# Fitting a helical minibinder to an ATP synthase delta/epsilon domain

The starting design is a 73-residue minibinder with three helices. Its target is an ATP synthase F1 complex delta/epsilon subunit N-terminal domain-containing protein from unclassified Candidatus Omnitrophota.

Target sequence: MAEYRPTFKIAIMTPEALLYQNEVESVFITGDLGEYELMPYHYPVLGILAQGNIIINWREVVPVKFGILKFFANDCIILVEELERIRAKKEKKEVDIVIDEDSKV

Starting design: METEEESSSEEEKEYIRFLLEDLMESLWESPELRRLIEAVQGKGPDSREQRLARRLARLVQKLERILQRWREA

Here is the predicted structure of the unmutated complex.
């Protein structure tokens, strides 16, 4: 029996920071026309994210107020205009982490 | 003198810039999204599509300013 679990790449970002990057099996999207699910080898999509949740692998929840999504060639790029709460800590921590990792103080 | 490189931060910024540029190019090539953005100029009644178009246009304008600032930095 073959264990094949196809994935596609996802990057979720704000203009200032990369919030999430992984290879995933499923991303559930709340778009302006309704909810839909992205899976590996899905046809190209360019759409608007309405207020709702991005649900990654049916586990991780990223709340979104507004954004833009592009899926093409198994590569998903999501730009969110504003991160609610899940990534606010990362925004602060990213500033500190970048300084710590790049500085050998 | 500390000459510590901010290479990991610079690499992340470069990656974000690449993704933003890729996203913006695709957005401008999309007839559907171009039409939505151009609907803002149409001066139609205040509809859901008009509100969506205005919010998208504002976001696009913000992204273009950010990319320009990165180019100058």
């Amino acid at each position: 029996m073959a264990e094949y679990r196809p994935t596609f790449k996802i990057a979720i970002m704000t203009p200032e920071a990369l919030l999430y990057q992984n290879e995933v099996e499923s991303v559930f999207i709340t778009g302006d026309l309704g909810e839909y699910e992205l899976m590996p080898y899905h046809y190209p999509v360019l759409g608007i994210l309405a207020q709702g949740n991005i649900i990654i692998n049916w586990r991780e929840v990223v709340p979104v107020k507004f954004g833009i999504l592009k899926f093409f060639a198994n590569d998903c790029i999501i730009l969110v205009e504003e991160l609610e709460r899940i990534r606010a800590k990362k925004e602060k921590k990213e500033v500190d982490i970048v300084i710590d990792e790049d500085s050998k103080v | 003198m500390e000459t510590e490189e901010e290479s990991s931060s610079e690499e992340e910024k470069e990656y974000i810039r690449f993704l933003l540029e890729d996203l913006m190019e695709s957005l401008w090539e999309s007839p559907e999204l171009r039409r939505l953005i151009e609907a803002v100029q149409g001066k139609g009644p205040d509809s859901r599509e008009q509100r969506l178009a205005r919010r998208l246009a504002r976001l696009v304008q913000k992204l273009e300013r950010i990319l320009q600032r990165w180019r100058e930095a």

Helices 1 and 3 lay hydrophobic side chains across the target's strands, around Met13, Ile68 and Leu79, while helix 2 reaches the target's Leu46 and Ile48. Salt bridges join binder Asp22 to target Lys70 and binder Arg55 to target Glu81. Nothing here is measured: every structure and every effect is a computed prediction.

## The central strands

The first design combines Glu14→Arg, Leu19→Val and Glu32→Arg. My guess, from the prediction, is that it strengthens binding. Val19 keeps leucine's contacts with target Met13 and Ile77, and binder Tyr15 and Ile16 now reach Met13 too, though Leu20 leaves it. Neither arginine makes a steady contact in this model, and no single swap can take the credit. All three carry forward.

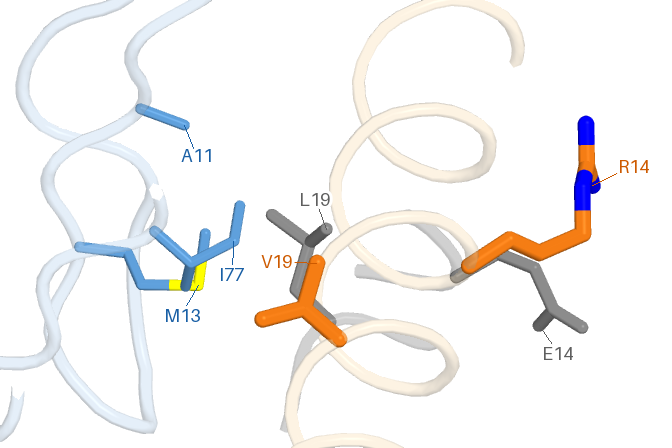
Leu19→Val and Glu14→Arg with target Ala11, Met13 and Ile77; close-ups show old side chains in gray, new ones in orange and target residues in blue. In every panel, a dashed line is a polar contact in that particular model; the description keeps to bonds found in a majority of the models.

Here's my read on Leu23→Arg with Leu63→Asp: probably a large loss in predicted affinity. The variant cannot be placed on the target with confidence. Binder Leu23 had rested on target Ile68, Lys70 and Leu79, and binder Leu63 on Pro15 and Leu79. Burying charges on such oily ground is likely costly, so both leucines stay.

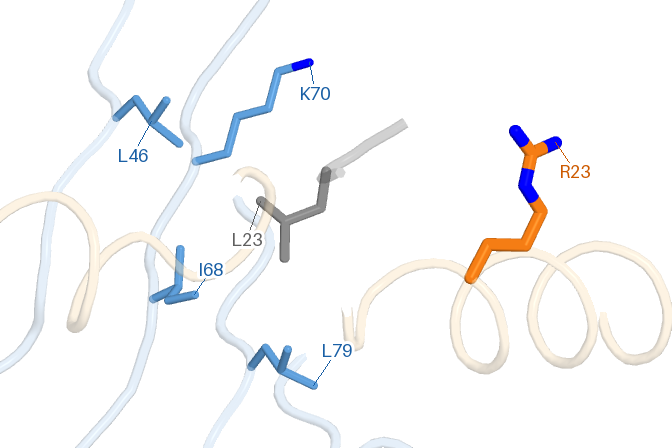
Leu23→Arg, overlaid on the earlier pose, with target Ile68, Lys70 and Leu79.

For Glu12→Asp, Arg55→Asn and Leu56→Phe, the predicted affinity comes back flat. The shorter Asp12 loses the hydrogen bond to target Leu18's backbone, and neutral Asn55 gives up the salt bridge to target Glu81. The larger Phe56 adds target Ile48 to its contacts. Gains and losses may cancel, and the best design so far stands.

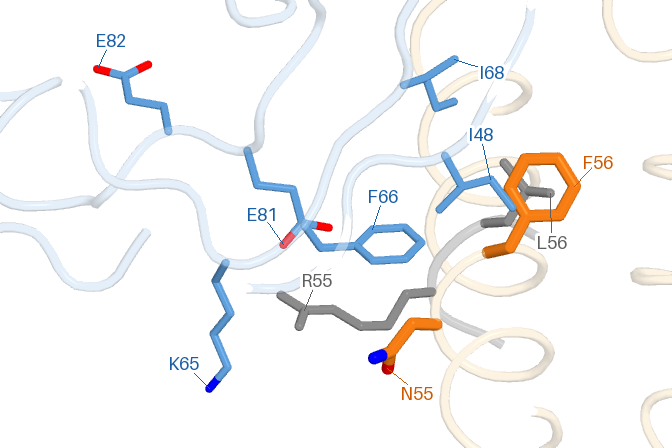
Leu56→Phe and Arg55→Asn with target Ile48, Phe66, Ile68 and Glu81.

## Along helix 3 and the neighboring rim

So here's the deal with Trp70→Phe: it is predicted to bind about the same. The tryptophan only grazes target Pro15, and phenylalanine makes no steady contact, suggesting that this position contributes little. Trp70 stays.

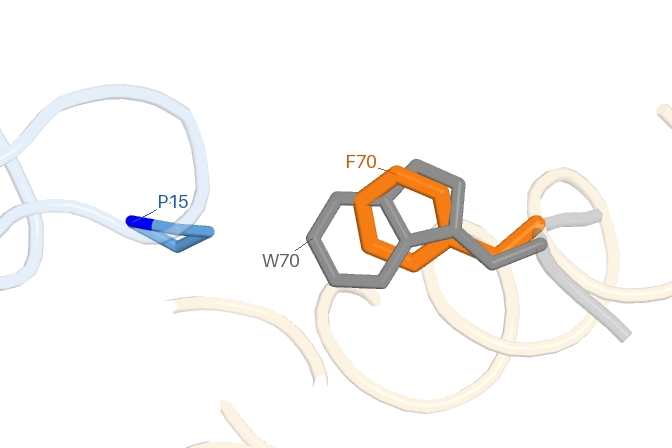
Trp70→Phe with target Pro15.

My guess for Leu52→Ile, going by the model, is stronger binding. Leucine lay against target Asp32 and Phe66, whereas isoleucine settles on target Ile48. Binder Arg48 also gains a hydrogen bond to the backbone of target Asp32. Branching closer to the backbone seems to suit this corner, and the swap joins the best design so far.

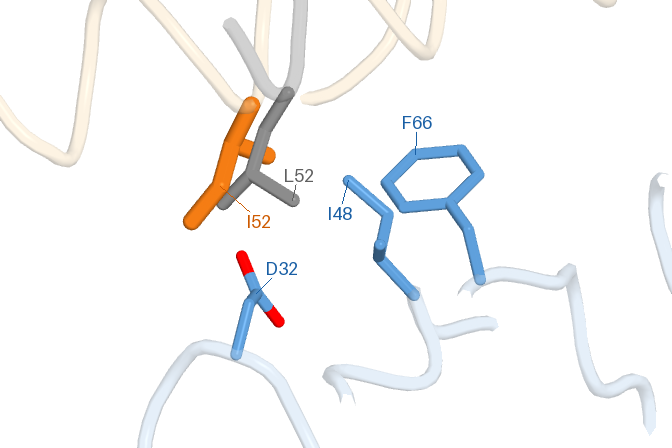
Leu52→Ile with target Asp32, Ile48 and Phe66.

My read on Ser26→Gln with Arg48→Trp is no real difference in predicted affinity. Gln26 still lies against target Leu46 and Lys70 but lacks serine's hydrogen bond to the lysine. Trp48 merely brushes target Asp32, giving up the backbone bond. These bonds look dispensable, but neither swap is kept.

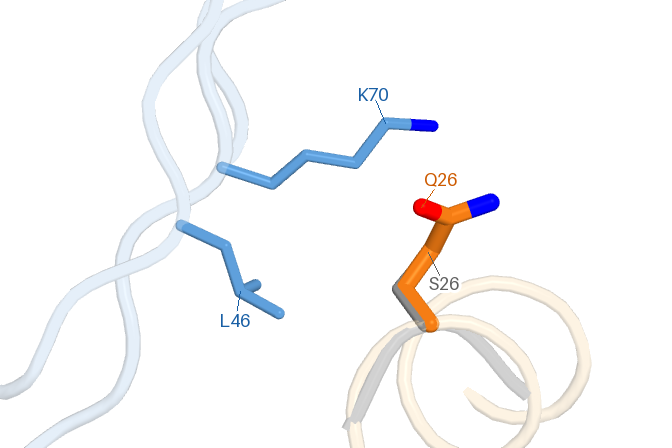
Ser26→Gln with target Leu46 and Lys70.

With Ile52→Ala, Arg55→Tyr and Leu63→His, predicted affinity is sharply down. Ala52 still meets target Ile48, with less side chain to bury. Tyr55 trades the salt bridge to target Glu81 for packing and a hydrogen bond to target Phe66's backbone. His63 loses hold of target Pro15 and Leu79. Since an earlier design tolerates losing that bridge, thinner hydrophobic packing is the likelier cause. The set is dropped.

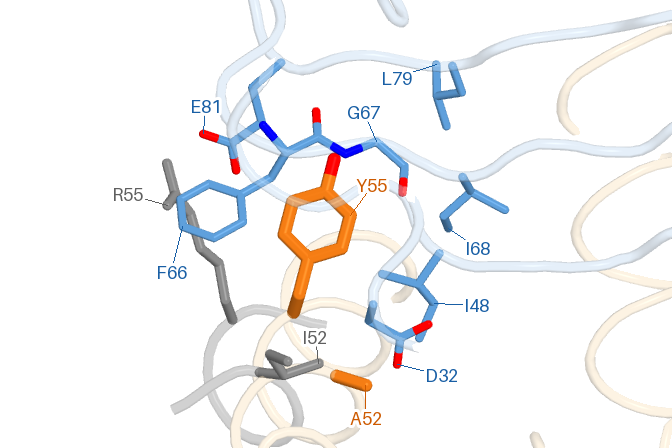
Arg55→Tyr and Ile52→Ala with target Ile48, Phe66 and Glu81.

## From the Leu79 patch to the flanking loops

The story with Leu20→Gln, Leu23→Tyr and Leu33→Lys is far weaker predicted binding. No reliable pose emerges. Binder Leu20 and Leu23 had both covered target Leu79, and binder Leu33 had lain on target Leu46 and Ile48. Polar, bulky or charged replacements plausibly spoil that fit, though their shares cannot be separated. None is retained.

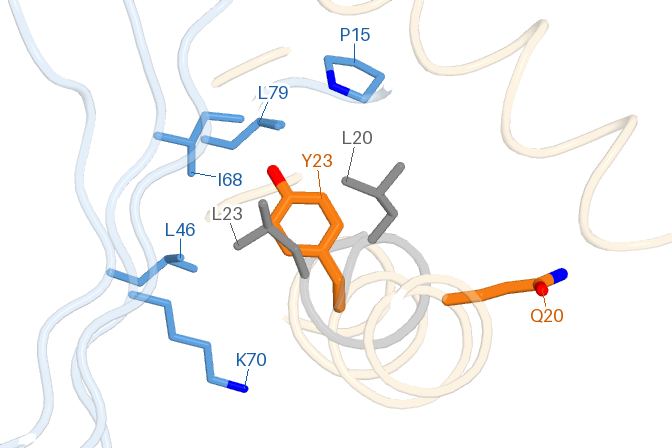
Leu23→Tyr and Leu20→Gln, overlaid on the earlier pose, with target Pro15, Ile68 and Leu79.

My guess from the modelling is that Leu33→Thr with Lys62→Arg strengthens binding. Lysine scarcely reached target Glu16. Arginine, whose broad charged tip can serve several partners, forms a salt bridge with it, hydrogen-bonds to target Glu81's backbone and rests on target Pro15. Thr33 leaves target Ile48 and only skims Leu46. Arg62 is the plausible source of the gain, though it is not tested alone. Both swaps carry forward.

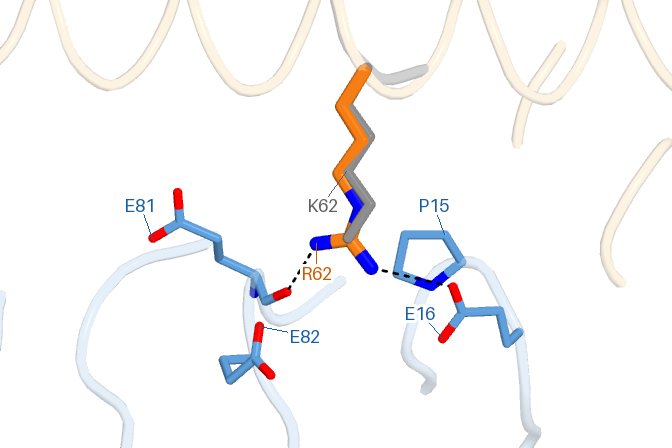
Lys62→Arg with target Pro15, Glu16 and Glu81.

Here's my read on Ile16→Val, Thr33→Met and Leu59→Met: probably a loss in modelled affinity. Val16 shifts from target Met13 and Ala17 to Leu18, and binder Glu12 loses its backbone hydrogen bond there. Met33 spreads over target Leu46, Gly47 and Ile48, while Met59 exchanges target Ile68 for Pro15 and Leu79. Wider contact need not mean a better fit, and the swaps are set aside.

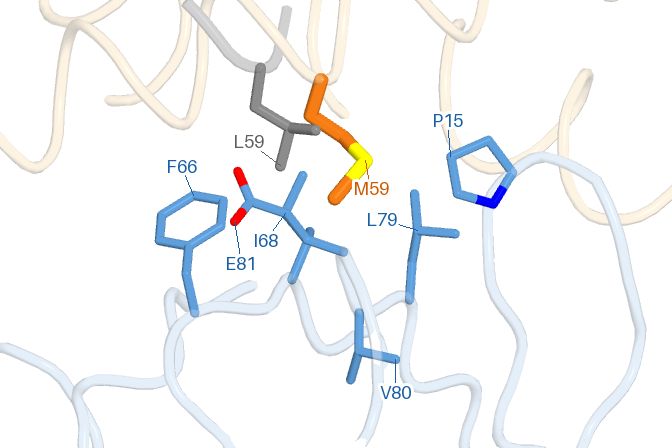
Leu59→Met with target Pro15, Phe66, Ile68 and Leu79.

## Helix 1 and the target's Met13

For Ile16→Asp, Leu36→Trp and Ile52→Lys, the affinity prediction falls steeply. Asp16 hardly reaches target Met13, which isoleucine had covered. Lys52 forms a salt bridge with target Asp32 but abandons Ile48, which Trp36 now contacts more firmly than leucine did. The new contacts apparently cannot repay putting charges at two hydrophobic positions. The best design so far is unchanged.

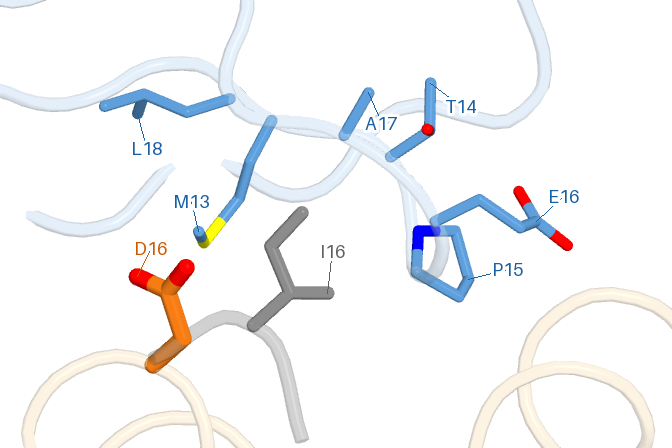
Ile16→Asp with target Met13, Ala17 and Leu18.

So here's the deal with Tyr15→Val, Ser26→Val and Arg62→Gly: the variant is expected to bind worse. Val15 no longer reaches target Met13 and Leu18. Val26 touches target Lys70 but has no hydroxyl to bond with it, and Gly62 forfeits all of arginine's contacts. Shortening positions 15 and 62 probably matters most, and all three swaps are discarded.

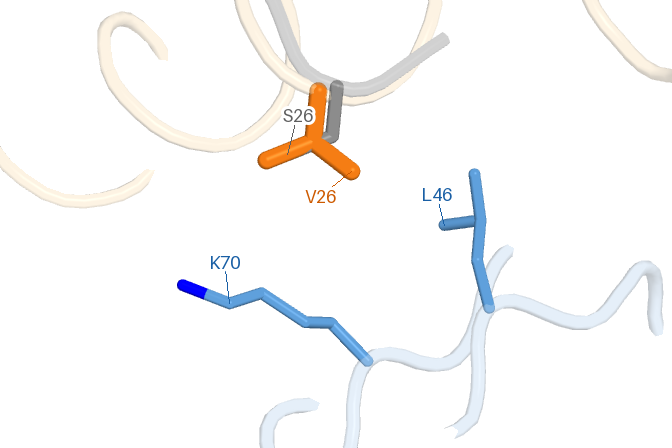
Ser26→Val with target Leu46 and Lys70.

## The Asp32 loop and the Pro15 side

My guess, on the computed result, is that Arg32→Gly greatly weakens binding. In the best design so far, binder Arg32 forms a salt bridge with target Asp32 and leans on target Leu33. Glycine does neither, and binder Ile52 also slips off Asp32. This lone swap shows that the position matters, perhaps partly because glycine also loosens helices. Arginine stays.

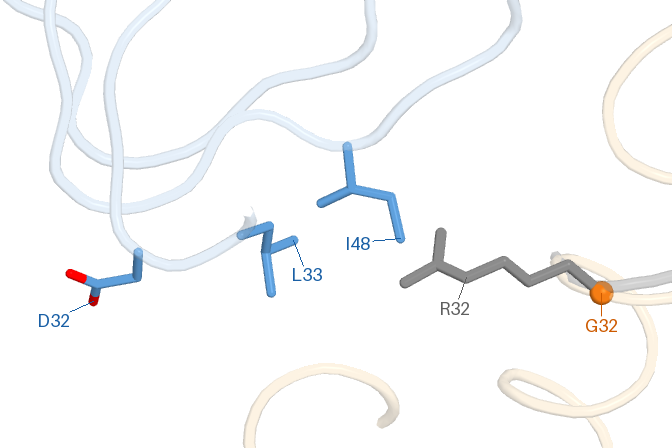
Binder Arg32→Gly with target Asp32, Leu33 and Ile48.

My read on Glu12→Ile, Ser26→Asp and Arg32→Val is a large drop in predicted affinity. Ile12 cannot hydrogen-bond to target Leu18's backbone and barely reaches that residue. Asp26 gains a salt bridge to target Lys70 but leaves Leu46. Val32 loses the target's Asp32 loop, a likely contributor given the glycine result. Nothing carries forward.

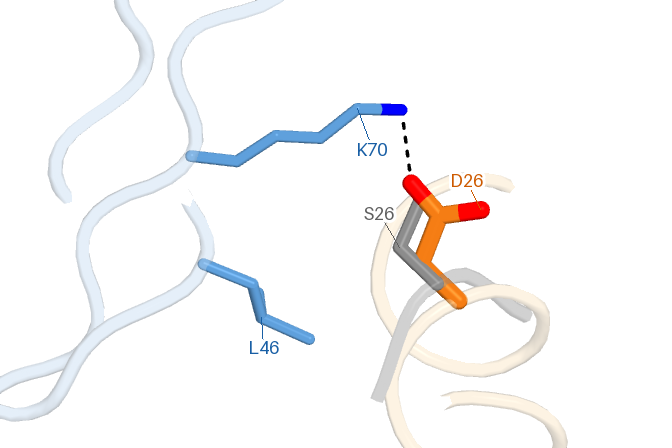
Ser26→Asp, with the old binder overlaid on the new pose, beside target Leu46 and Lys70.

For Leu63→Met, the computed affinity holds about level. Methionine covers target Pro15 and Leu79 just as leucine does. Set beside the aspartate and histidine designs, this suggests that the site needs a hydrophobic side chain, with some freedom of shape. Leucine remains.

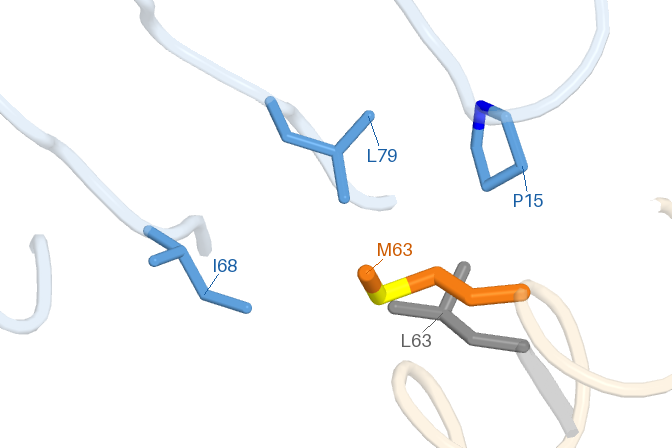
Leu63→Met with target Pro15, Ile68 and Leu79.

The upshot of Ile16→Val, Arg32→Tyr and Gln50→Arg is weaker predicted binding. Val16 keeps target Met13 but trades Ala17 for Leu18. Tyr32 still rests on target Leu33, with a neutral hydrogen bond to target Asp32 replacing the salt bridge. Binder position 50 makes no steady contact either way. The lost charge or the smaller valine could be responsible, and the swaps are left behind.

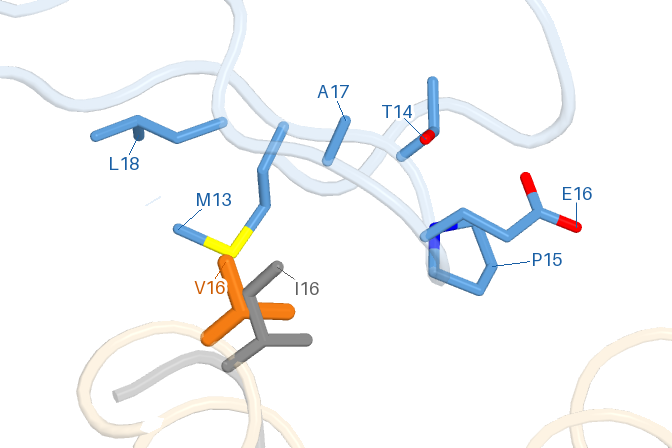
Ile16→Val with target Met13, Ala17 and Leu18.

My guess, following the prediction, is that Leu20→Glu with Arg32→Ser weakens binding. Glu20 keeps target Pro15 but lets go of hydrophobic Leu79, and the short Ser32 makes no steady contact. Either change could account for the decline, and neither is kept.

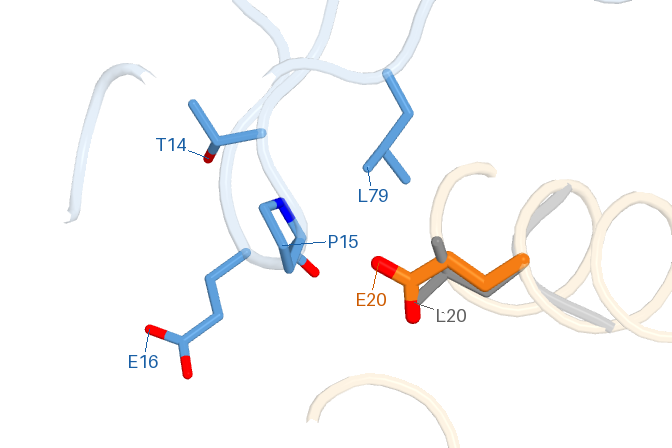
Leu20→Glu, with the old binder overlaid on the new pose, beside target Pro15, Glu16 and Leu79.

## What this surface asks of a binder

The best design overall carries Glu14→Arg, Leu19→Val, Glu32→Arg, Leu33→Thr, Leu52→Ile and Lys62→Arg. It is predicted to bind far better than the start, with a confidently modelled interface.

Final design: METEEESSSEEEKRYIRFVLEDLMESLWESPRTRRLIEAVQGKGPDSREQRIARRLARLVQRLERILQRWREA

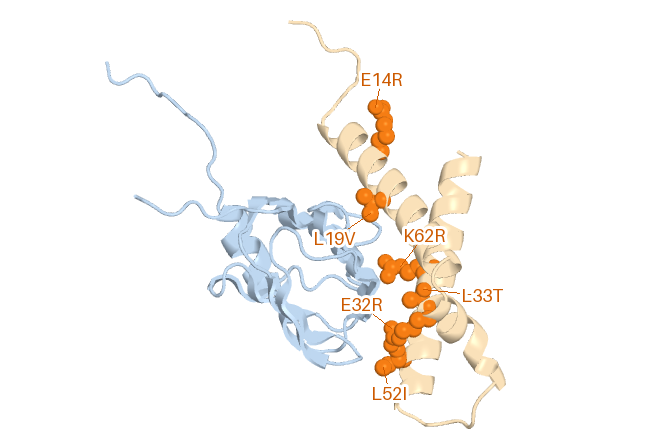
The final complex, with the target pale blue, the binder pale orange and side chains that differ from the start as orange spheres.

The predictions favor a hydrophobic center. Binder Tyr15, Ile16 and Val19 gather around target Met13; binder Leu20, Leu23 and Leu63 cover target Leu79; and binder Leu56 and Leu59 rest on target Phe66 and Ile68. Isoleucine suits binder position 52, against target Ile48, and methionine is tolerated at 63.

At the rim, they favor long, positive side chains facing the target's acidic loops: binder Arg32 at target Asp32 and, on less direct evidence, binder Arg62 at target Glu16. Binder positions 26, 48, 55 and 70 appear more forgiving.

The models argue against charged or polar residues at binder positions 16, 20, 23, 52 and 63, although those swaps all come in combinations. They also disfavor giving up binder Arg32, or buying a new salt bridge at the expense of hydrophobic packing.